A binder to this site on an arsenate reductase family protein from Myxococcia faces a surface of mixed chemistry. Helices, strands and loops present charged groups, small hydrophobic patches and exposed backbone, and any polar group that gets buried needs a partner to replace the water it loses.

Target sequence: MTVTLYQYPKCSTCRKAANWLEQQGIAYTSVHLVEATPEAPVLQDLWSRSGLPLKKLFNTAGQSYRAGNWKDRLASTSDDDALASLASDGMLIKRPLLDVGNTVLVGFREDAYRDALTS

Starting antibody Fv: VH: EVQLVESGGGLVQPGGSLRLSCAASGFTFSSHYIHWVRQAPGKGLEWVAYINLSWGSTSYADSVKGRFTISADTSKNTAYLQMNSLRAEDTAVYYCARDPEYYIGGSIITSLMTFAYWGQGTLVTVSS VL: DIQMTQSPSSLSASVGDRVTITCRASQSIYNSLAWYQQKPGKAPKLLIYSADNLESGVPSRFSGSRSGTDFTLTISSLQPEDFATYYCQQNRRISGTFGQGTKVEIK

Predicted starting complex, target first:
């Protein structure tokens, strides 16, 4: 199962996820969410494999979320427009995202990572 | 242009120590992994260690754990491999190597254990 | 840990021949496999990443493929500069295990 970590280097949760993966001996692929934000089709694929509501892909703790008034806007924003907004500003994207092939994990929870990556 | 230049190889007695350097240029040093990969004369390739230059995390092959230490000085764009308690089986050409940077679908992608760039190598001989 | 078994250990071929080198992983590594070329006295050179993606600057006569845990490097028409040793490498695990190598020699 190919393991891809979507991360932002200044994010402490991303560092925890990366360190955990390395301690498990997993050679992951890394994607920089902010320097080169994934395009909307990539984000749509990640979201569909997460099994979560699209709002869970938003970084609700971030300045871009507050400045864009996304707390109020999300309920009336189409999925396509929300994905386009995430693709236009990587600071809006919840991180880390872990793609393990069949599923995508949002945020870092060690128990969730262990369940997805160990037999 | 990405360049990696190893130095510090030489002849050393068993139990001795040696420090290898990998001078890097042509890329943002702190955004990558630097690896050491070795090749014993007439033999295949063996990964030795890496350092994640973004956070400083390290990893080592079992064959060198506790004896080798990888480090870096970001102000000099240089990685180091401190080799202690050297054994005859550590005799090899030591290469430094760097992870790739792929631009796919507007994204910047790398792979931790893929070696896209290599230096010329430096020979370490451990012999009485 | 993951073992990588290359075959053959060596082969002799003529310019223009189609050459196939095989690498088998001891367990599933999905597409996490790279191929390297090494000429005598030189550093290895990355040819293929993620099983079947050609590294920039590598001639199109090189290709990679996967069937389960079996991986193949193919050179469609061997050129004089292709006489070298070829290594596969798994990069699913941090051990980054290489195959033992396949030496391609002039016939």
């Amino acid at each position: 199962m190919t393991v891809t970590l979507y991360q932002y280097p200044k994010c402490s949760t991303c560092r925890k996820a990366a360190n955990w993966l390395e301690q498990q001996g997993i050679a992951y692929t890394s994607v920089h969410l902010v320097e080169a934000t994934p395009e909307a089709p990539v984000l749509q694929d990640l979201w569909s494999r997460s099994g979560l509501p699209l709002k869970k892909l938003f970084n609700t703790a971030g300045q871009s979320y507050r400045a864009g008034n996304w707390k109020d806007r999300l309920a009336s924003t189409s999925d396509d427009d929300a994905l386009a907004s995430l693709a236009s500003d990587g600071m809006l994207i919840k991180r880390p995202l872990l793609d393990v092939g069949n599923t995508v994990l949002v945020g870092f929870r060690e128990d969730a990572y262990r369940d997805a990556l160990t037999s | 242009e990405v360049q990696l230049v190893e130095s510090g190889g030489g002849l050393v007695q068993p139990g001795g120590s040696l420090r290898l350097s990998c001078a890097a240029s042509g890329f943002t040093f702190s955004s990558h992994y630097i690896h050491w990969v070795r090749q014993a004369p007439g033999k295949g390739l063996e990964w030795v260690a890496y350092i994640n230059l973004s956070w400083g995390s390290t990893s080592y092959a079992d064959s060198v754990k506790g004896r080798f230490t990888i480090s870096a000085d970001t102000s000099k764009n240089t990685a180091y491999l401190q080799m202690n308690s050297l054994r005859a089986e550590d005799t090899a050409v030591y290469y430094c190597a760097r992870d790739p940077e792929y631009y796919i679908g507007g994204s910047i992608i790398t792979s931790l254990m893929t070696f896209a760039y290599w230096g010329q190598g430096t020979l370490v001989t451990v012999s009485s | 840990d993951i073992q990588m078994t290359q075959s053959p250990s060596s082969l002799s071929a003529s310019v223009g021949d189609r050459v196939t080198i095989t690498c088998r992983a001891s367990q599933s590594i999905y597409n996490s496999l790279a191929w390297y070329q090494q000429k005598p006295g030189k550093a290895p050179k990355l040819l293929i990443y993620s099983a079947d993606n050609l590294e920039s600057g590598v001639p199109s006569r090189f290709s990679g493929s996967r069937s389960g845990t079996d991986f193949t490097l193919t050179i469609s028409s061997l050129q004089p500069e292709d006489f070298a040793t070829y290594y596969c490498q798994q990069n699913r695990r941090i051990s980054g295990t290489f195959g033992q190598g396949t030496k391609v020699e002039i016939k």

All structures here are models, and every effect on binding is predicted from them rather than measured. Numbering is sequential along each chain, and binder residues are marked VH or VL. Each round mutates the parent sequence, the best design so far, and is compared with it.

Problem: State plainly whether VL S32A+R93N is predicted to help or harm binding.

Solution: It harms it greatly. In the parent, VL S32 in CDR-L1 grazes target T2, while VL R93 in CDR-L3 hydrogen-bonds to the backbone of target Q24 and rests against G25. The variant has no reliable pose. Asparagine may be too short to replace arginine, but the two mutations cannot be separated.

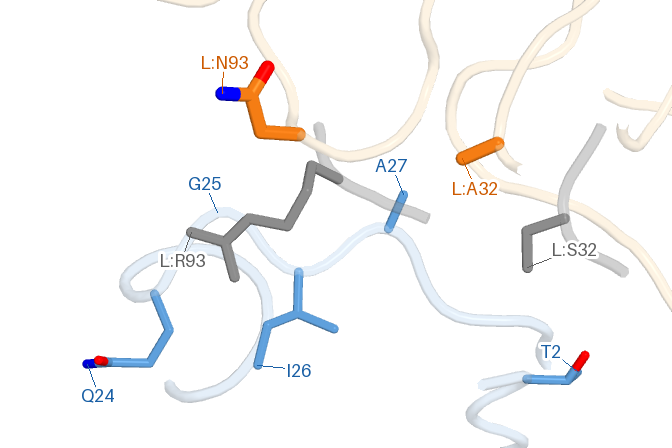
VL S32A+R93N near target T2 and Q24 through A27, with old side chains gray, new ones orange and target residues blue. The close-ups each come from a single predicted structure, whose polar contacts are dashed; the description keeps to bonds found in a majority of the models.

Problem: Is VH S31D+VL R92N harmful or helpful to the modelled complex?

Solution: Helpful, and both mutations enter the parent sequence. VH 31 in CDR-H1 makes no lasting contact before or after. VL N92 gives up arginine's hydrogen bond to the backbone of target M1 but keeps the backbone pairing with A27. These contacts do not explain the gain.

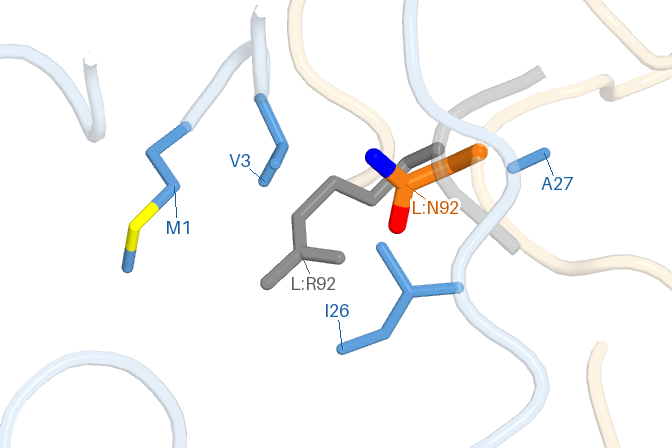
VL R92N beside target M1, V3, I26 and A27.

Problem: Evaluate VH L112N+VL R93K: is the predicted binder better, worse or equivalent?

Solution: Worse. VH L112 in CDR-H3 lies against target A27 and pairs backbones with Y28; asparagine still bonds to Y28 and packs there, but leaves A27. VL K93 loses arginine's bonds to the backbone of target Q24 and G25, perhaps because lysine offers fewer donors. VL Y30 also loses a bond to target M1, although VH I109 gains contact with T29. Either mutation could be responsible.

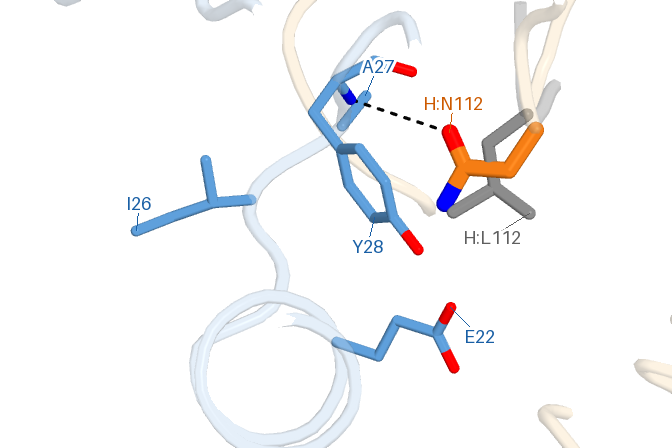
VH L112N with target E22, I26, A27 and Y28.

Problem: Is the VH S57T+S111A variant expected to bind worse than the parent sequence?

Solution: No, better, and both mutations are kept. VH 57 in CDR-H2 trades a hydrogen bond to target E22 for light contact with N19 and E22. VH 111 brushes target Y28 and T29 as before. VH W55 gains a backbone hydrogen bond to target R15, so the loop may sit more favorably, though neither mutation can take the credit.

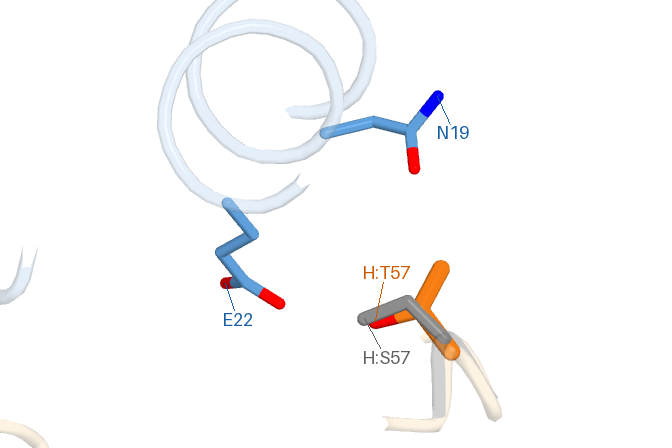
VH S57T next to target N19 and E22.

Problem: Suppose VH Y33G+G106I were present. Would the predicted binding be poorer?

Solution: Yes, far poorer. VH Y33 in CDR-H1 hydrogen-bonds to target E22 and Y28 and packs against E22, while VH G106 in CDR-H3 skims target A36 and T37. The variant cannot be placed with confidence. Removing the ring could leave a cavity, and isoleucine could strain the loop.

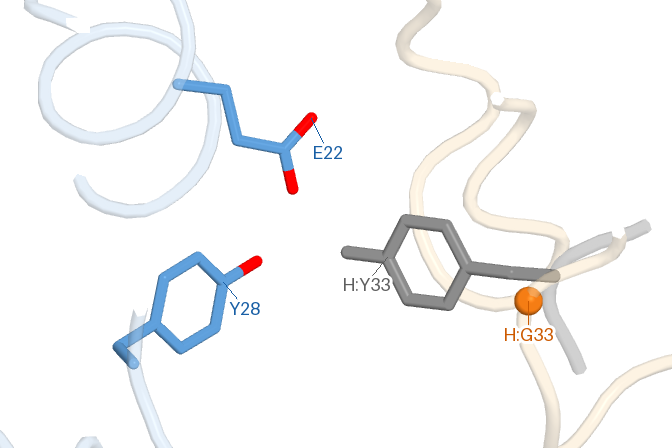
VH Y33G facing target E22 and Y28.

Problem: After the VH Y33R mutation, does predicted binding go down?

Solution: Yes, steeply, even though arginine forms a salt bridge with target E22 and keeps a hydrogen bond to Y28. VH N52, T57 and I109 gain contacts too. However, the ring's packing on E22 disappears, and VH W55 loses its contacts with target P9 and its bond to R15. A flexible, charged side chain appears to be a poor substitute for a ring here.

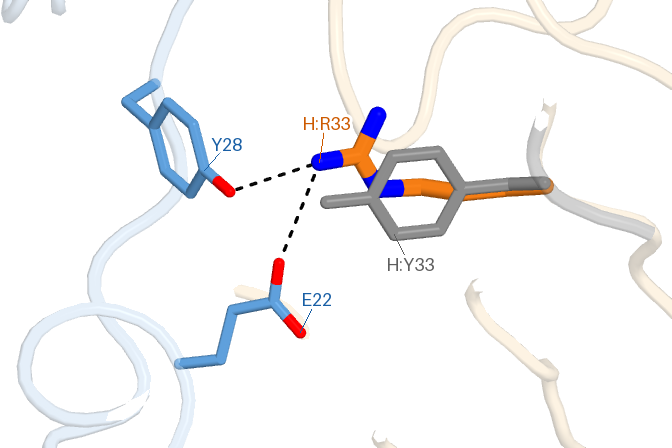
VH Y33R with target E22 and Y28.

Problem: Does VH T57E+VL N92T help or harm predicted binding?

Solution: It does severe harm, leaving no dependable pose. In the parent, VH T57 sits by target N19 and E22, and VL N92 pairs backbones with A27. Glutamate might repel E22, or branched threonine might distort that pairing.

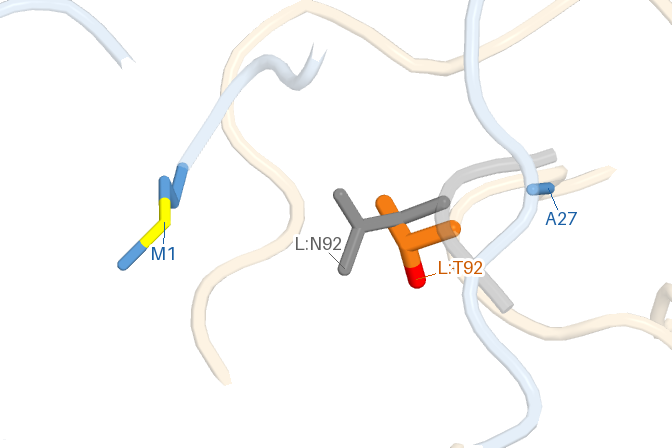
VL N92T overlaid on the parent's pose, beside target M1 and A27.

Problem: Is VH G106M helpful or harmful to the computed complex?

Solution: Harmful. Glycine only grazes target A36 and T37, whereas methionine packs against E39. A hydrophobic chain beside a carboxylate probably earns little, and CDR-H3 may need glycine's conformational freedom.

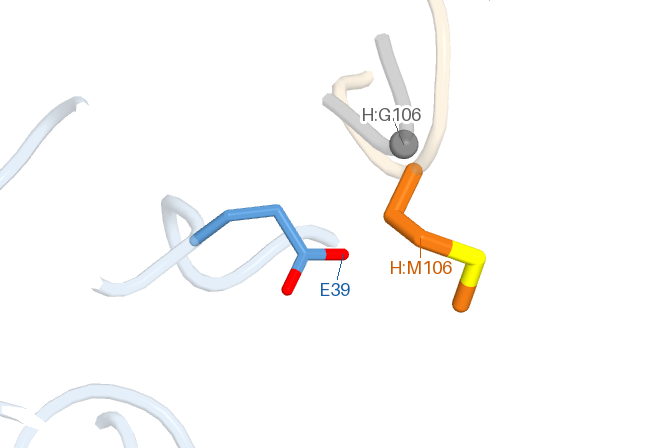
VH G106M against target E39.

Problem: Evaluate VH S107G+I108M: better, worse or equivalent in predicted binding?

Solution: Worse. VH I108 pairs backbones with target H32 and packs on E35 and A36, but methionine makes only glancing contacts. VH 107 loses its faint contacts with target V31 and P38. Both mutations add flexibility, which may loosen CDR-H3 from the target strand.

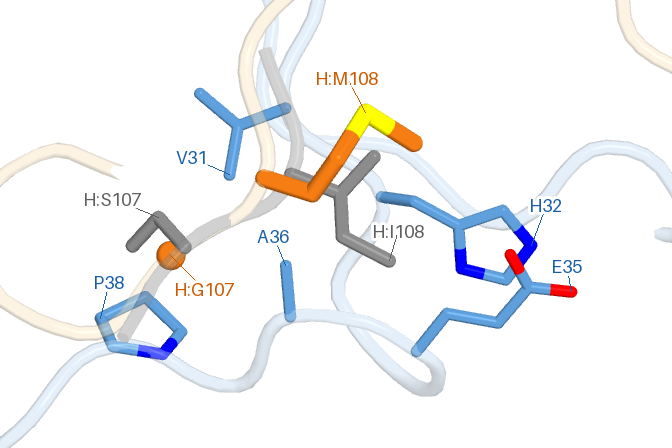
VH S107G+I108M along target V31, H32, E35, A36 and P38.

Problem: Is the VH Y33F variant predicted to bind worse than the parent sequence?

Solution: No, better, and it becomes the parent. Without the hydroxyl, both hydrogen bonds go, and the ring packs on target Y28 instead of E22. VH N52 now bonds to E22, while VH W55 gains contact with target Q7 and C14 and loses its bond to R15. Together with the arginine result, this suggests that the ring matters more than polar bonds at VH 33.

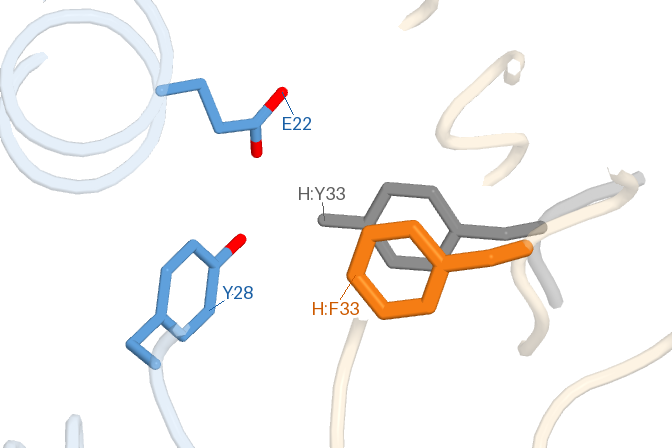
VH Y33F beside target E22 and Y28.

Problem: Suppose the binder carried VH Y50R+T57D. Would it be a poorer binder in the model?

Solution: Yes, much poorer, with no trustworthy pose. In the parent, both CDR-H2 residues hydrogen-bond to target E22; VH Y50 also packs on it, and VH T57 on N19. Arginine removes a ring, and aspartate would put like charges together, so either could disrupt this cluster.

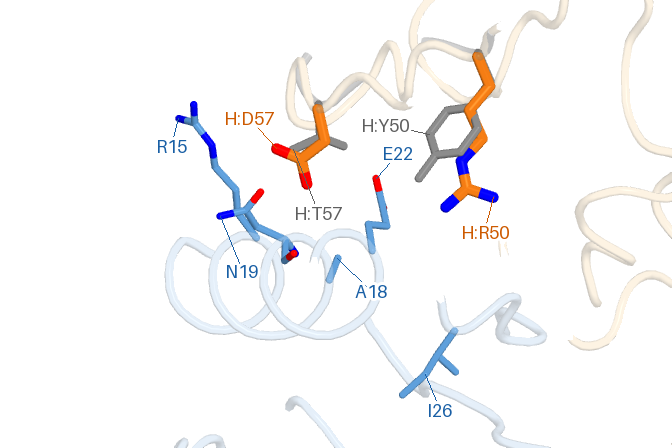
VH Y50R+T57D superimposed on the parent's pose, with target R15, A18, N19, E22 and I26.

Problem: With VH G105I, does the expected binding fall?

Solution: Yes, sharply. This CDR-H3 position only brushes target E39 with either residue, and the one loss is the packing of VH L112 on target A27. That hardly explains so large a drop; the loop may require a backbone shape that isoleucine resists.

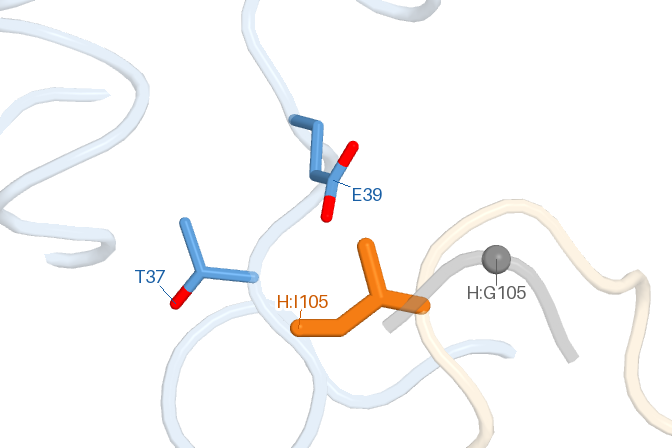
VH G105I near target T37 and E39.

Problem: Say whether VL I94Q is predicted to help or harm binding.

Solution: It harms it badly. VL I94 in CDR-L3 nestles against target E22, G25, I26 and A27 and pairs backbones with G25. With glutamine, no convincing pose emerges. The niche seems to suit a compact hydrophobic group, and an amide would be costly to bury there.

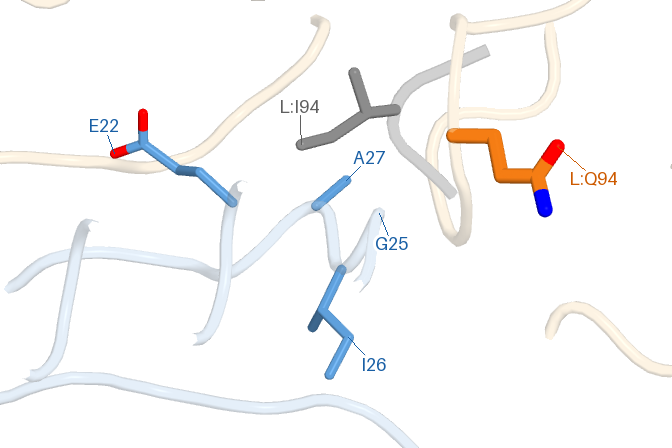
VL I94Q placed on the parent's pose, among target E22, G25, I26 and A27.

Problem: Is VH W55F harmful or helpful to the predicted complex?

Solution: Helpful, and it is carried forward. Tryptophan in CDR-H2 packs on target Q7, P9, C14, R15 and A18 and bonds to the P9 backbone. Phenylalanine loses that bond but keeps all the packing and adds Y8, while VH S54 gains contact with P9. The smaller ring probably fits more snugly.

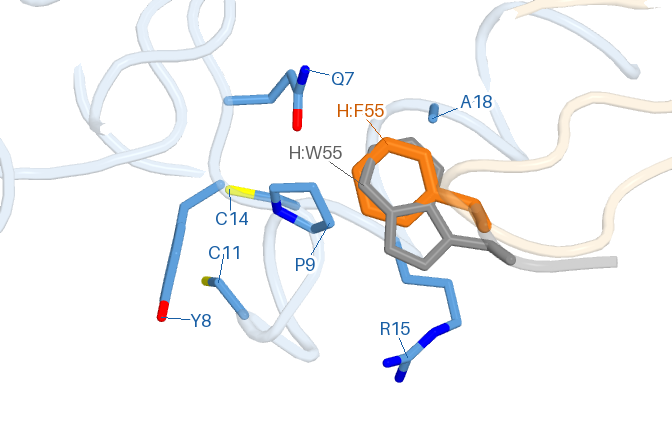
VH W55F among target Q7, Y8, P9, C11, C14, R15 and A18.

Problem: Evaluate VH S54T+VL R93N: is predicted binding better, worse or equivalent?

Solution: Far worse, and the pose becomes uncertain. In the parent, VH S54 rests on target P9, and VL R93 bonds to the backbone of Q24 and G25. Threonine may crowd P9. Every variant replacing VL R93 ranks lower, which suggests that arginine matters, although it is never mutated alone.

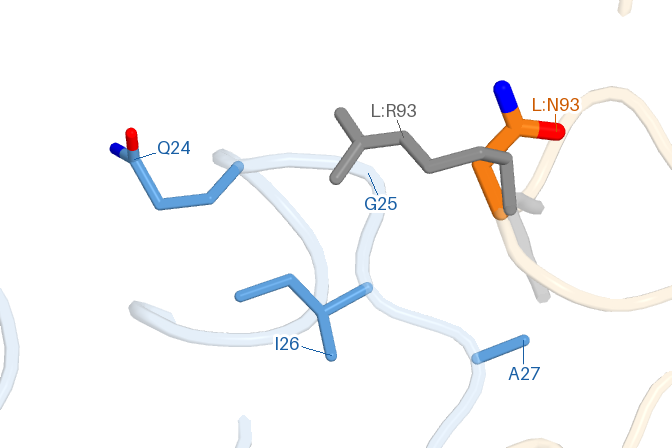
VL R93N overlaid on the parent's pose, by target Q24, G25, I26 and A27.

The best design overall carries VH S31D+Y33F+W55F+S57T+S111A and VL R92N. It is predicted to bind far better than the starting Fv, and its modelled interface is confident.

Final sequence: VH: EVQLVESGGGLVQPGGSLRLSCAASGFTFSDHFIHWVRQAPGKGLEWVAYINLSFGTTSYADSVKGRFTISADTSKNTAYLQMNSLRAEDTAVYYCARDPEYYIGGSIITALMTFAYWGQGTLVTVSS VL: DIQMTQSPSSLSASVGDRVTITCRASQSIYNSLAWYQQKPGKAPKLLIYSADNLESGVPSRFSGSRSGTDFTLTISSLQPEDFATYYCQQNNRISGTFGQGTKVEIK

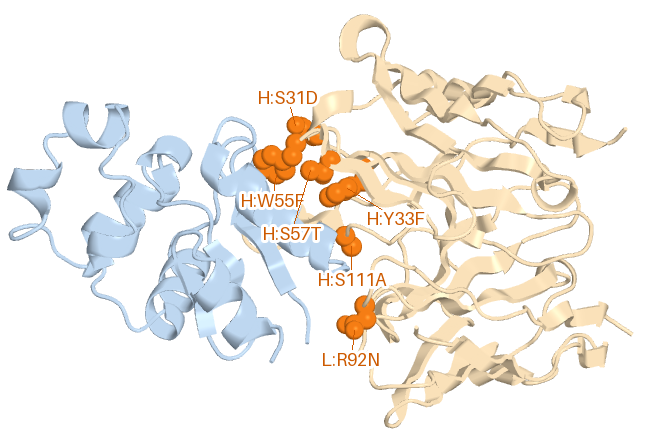
The whole final complex, with the target pale blue, the binder pale orange and side chains that differ from the start as orange spheres.

For this target, the predictions favor backbone pairing supported by hydrophobic packing. VH T110 and L112 pair with target S30 and Y28, and VL N92 and I94 with A27 and G25. Around them, VH I108, I109, L112 and M113 and VL I94 supply nonpolar contact. Phenylalanine is favored at VH 33, against target Y28, and at VH 55, between the P9 loop and the neighboring helix. Target E22 is served by the neutral donors VH Y50, N52 and T57, while VL R93 reaches the backbone of Q24 and G25.

The predictions disfavor bulky replacements for VH G105 and G106, arginine at VH 33 and glutamine at VL 94. On the weaker evidence of paired mutations, they also discourage acids at VH 57 and replacing VH Y50, I108, L112 or VL R93. VH D31 ends up near the like charge of target E35, so its own value remains uncertain.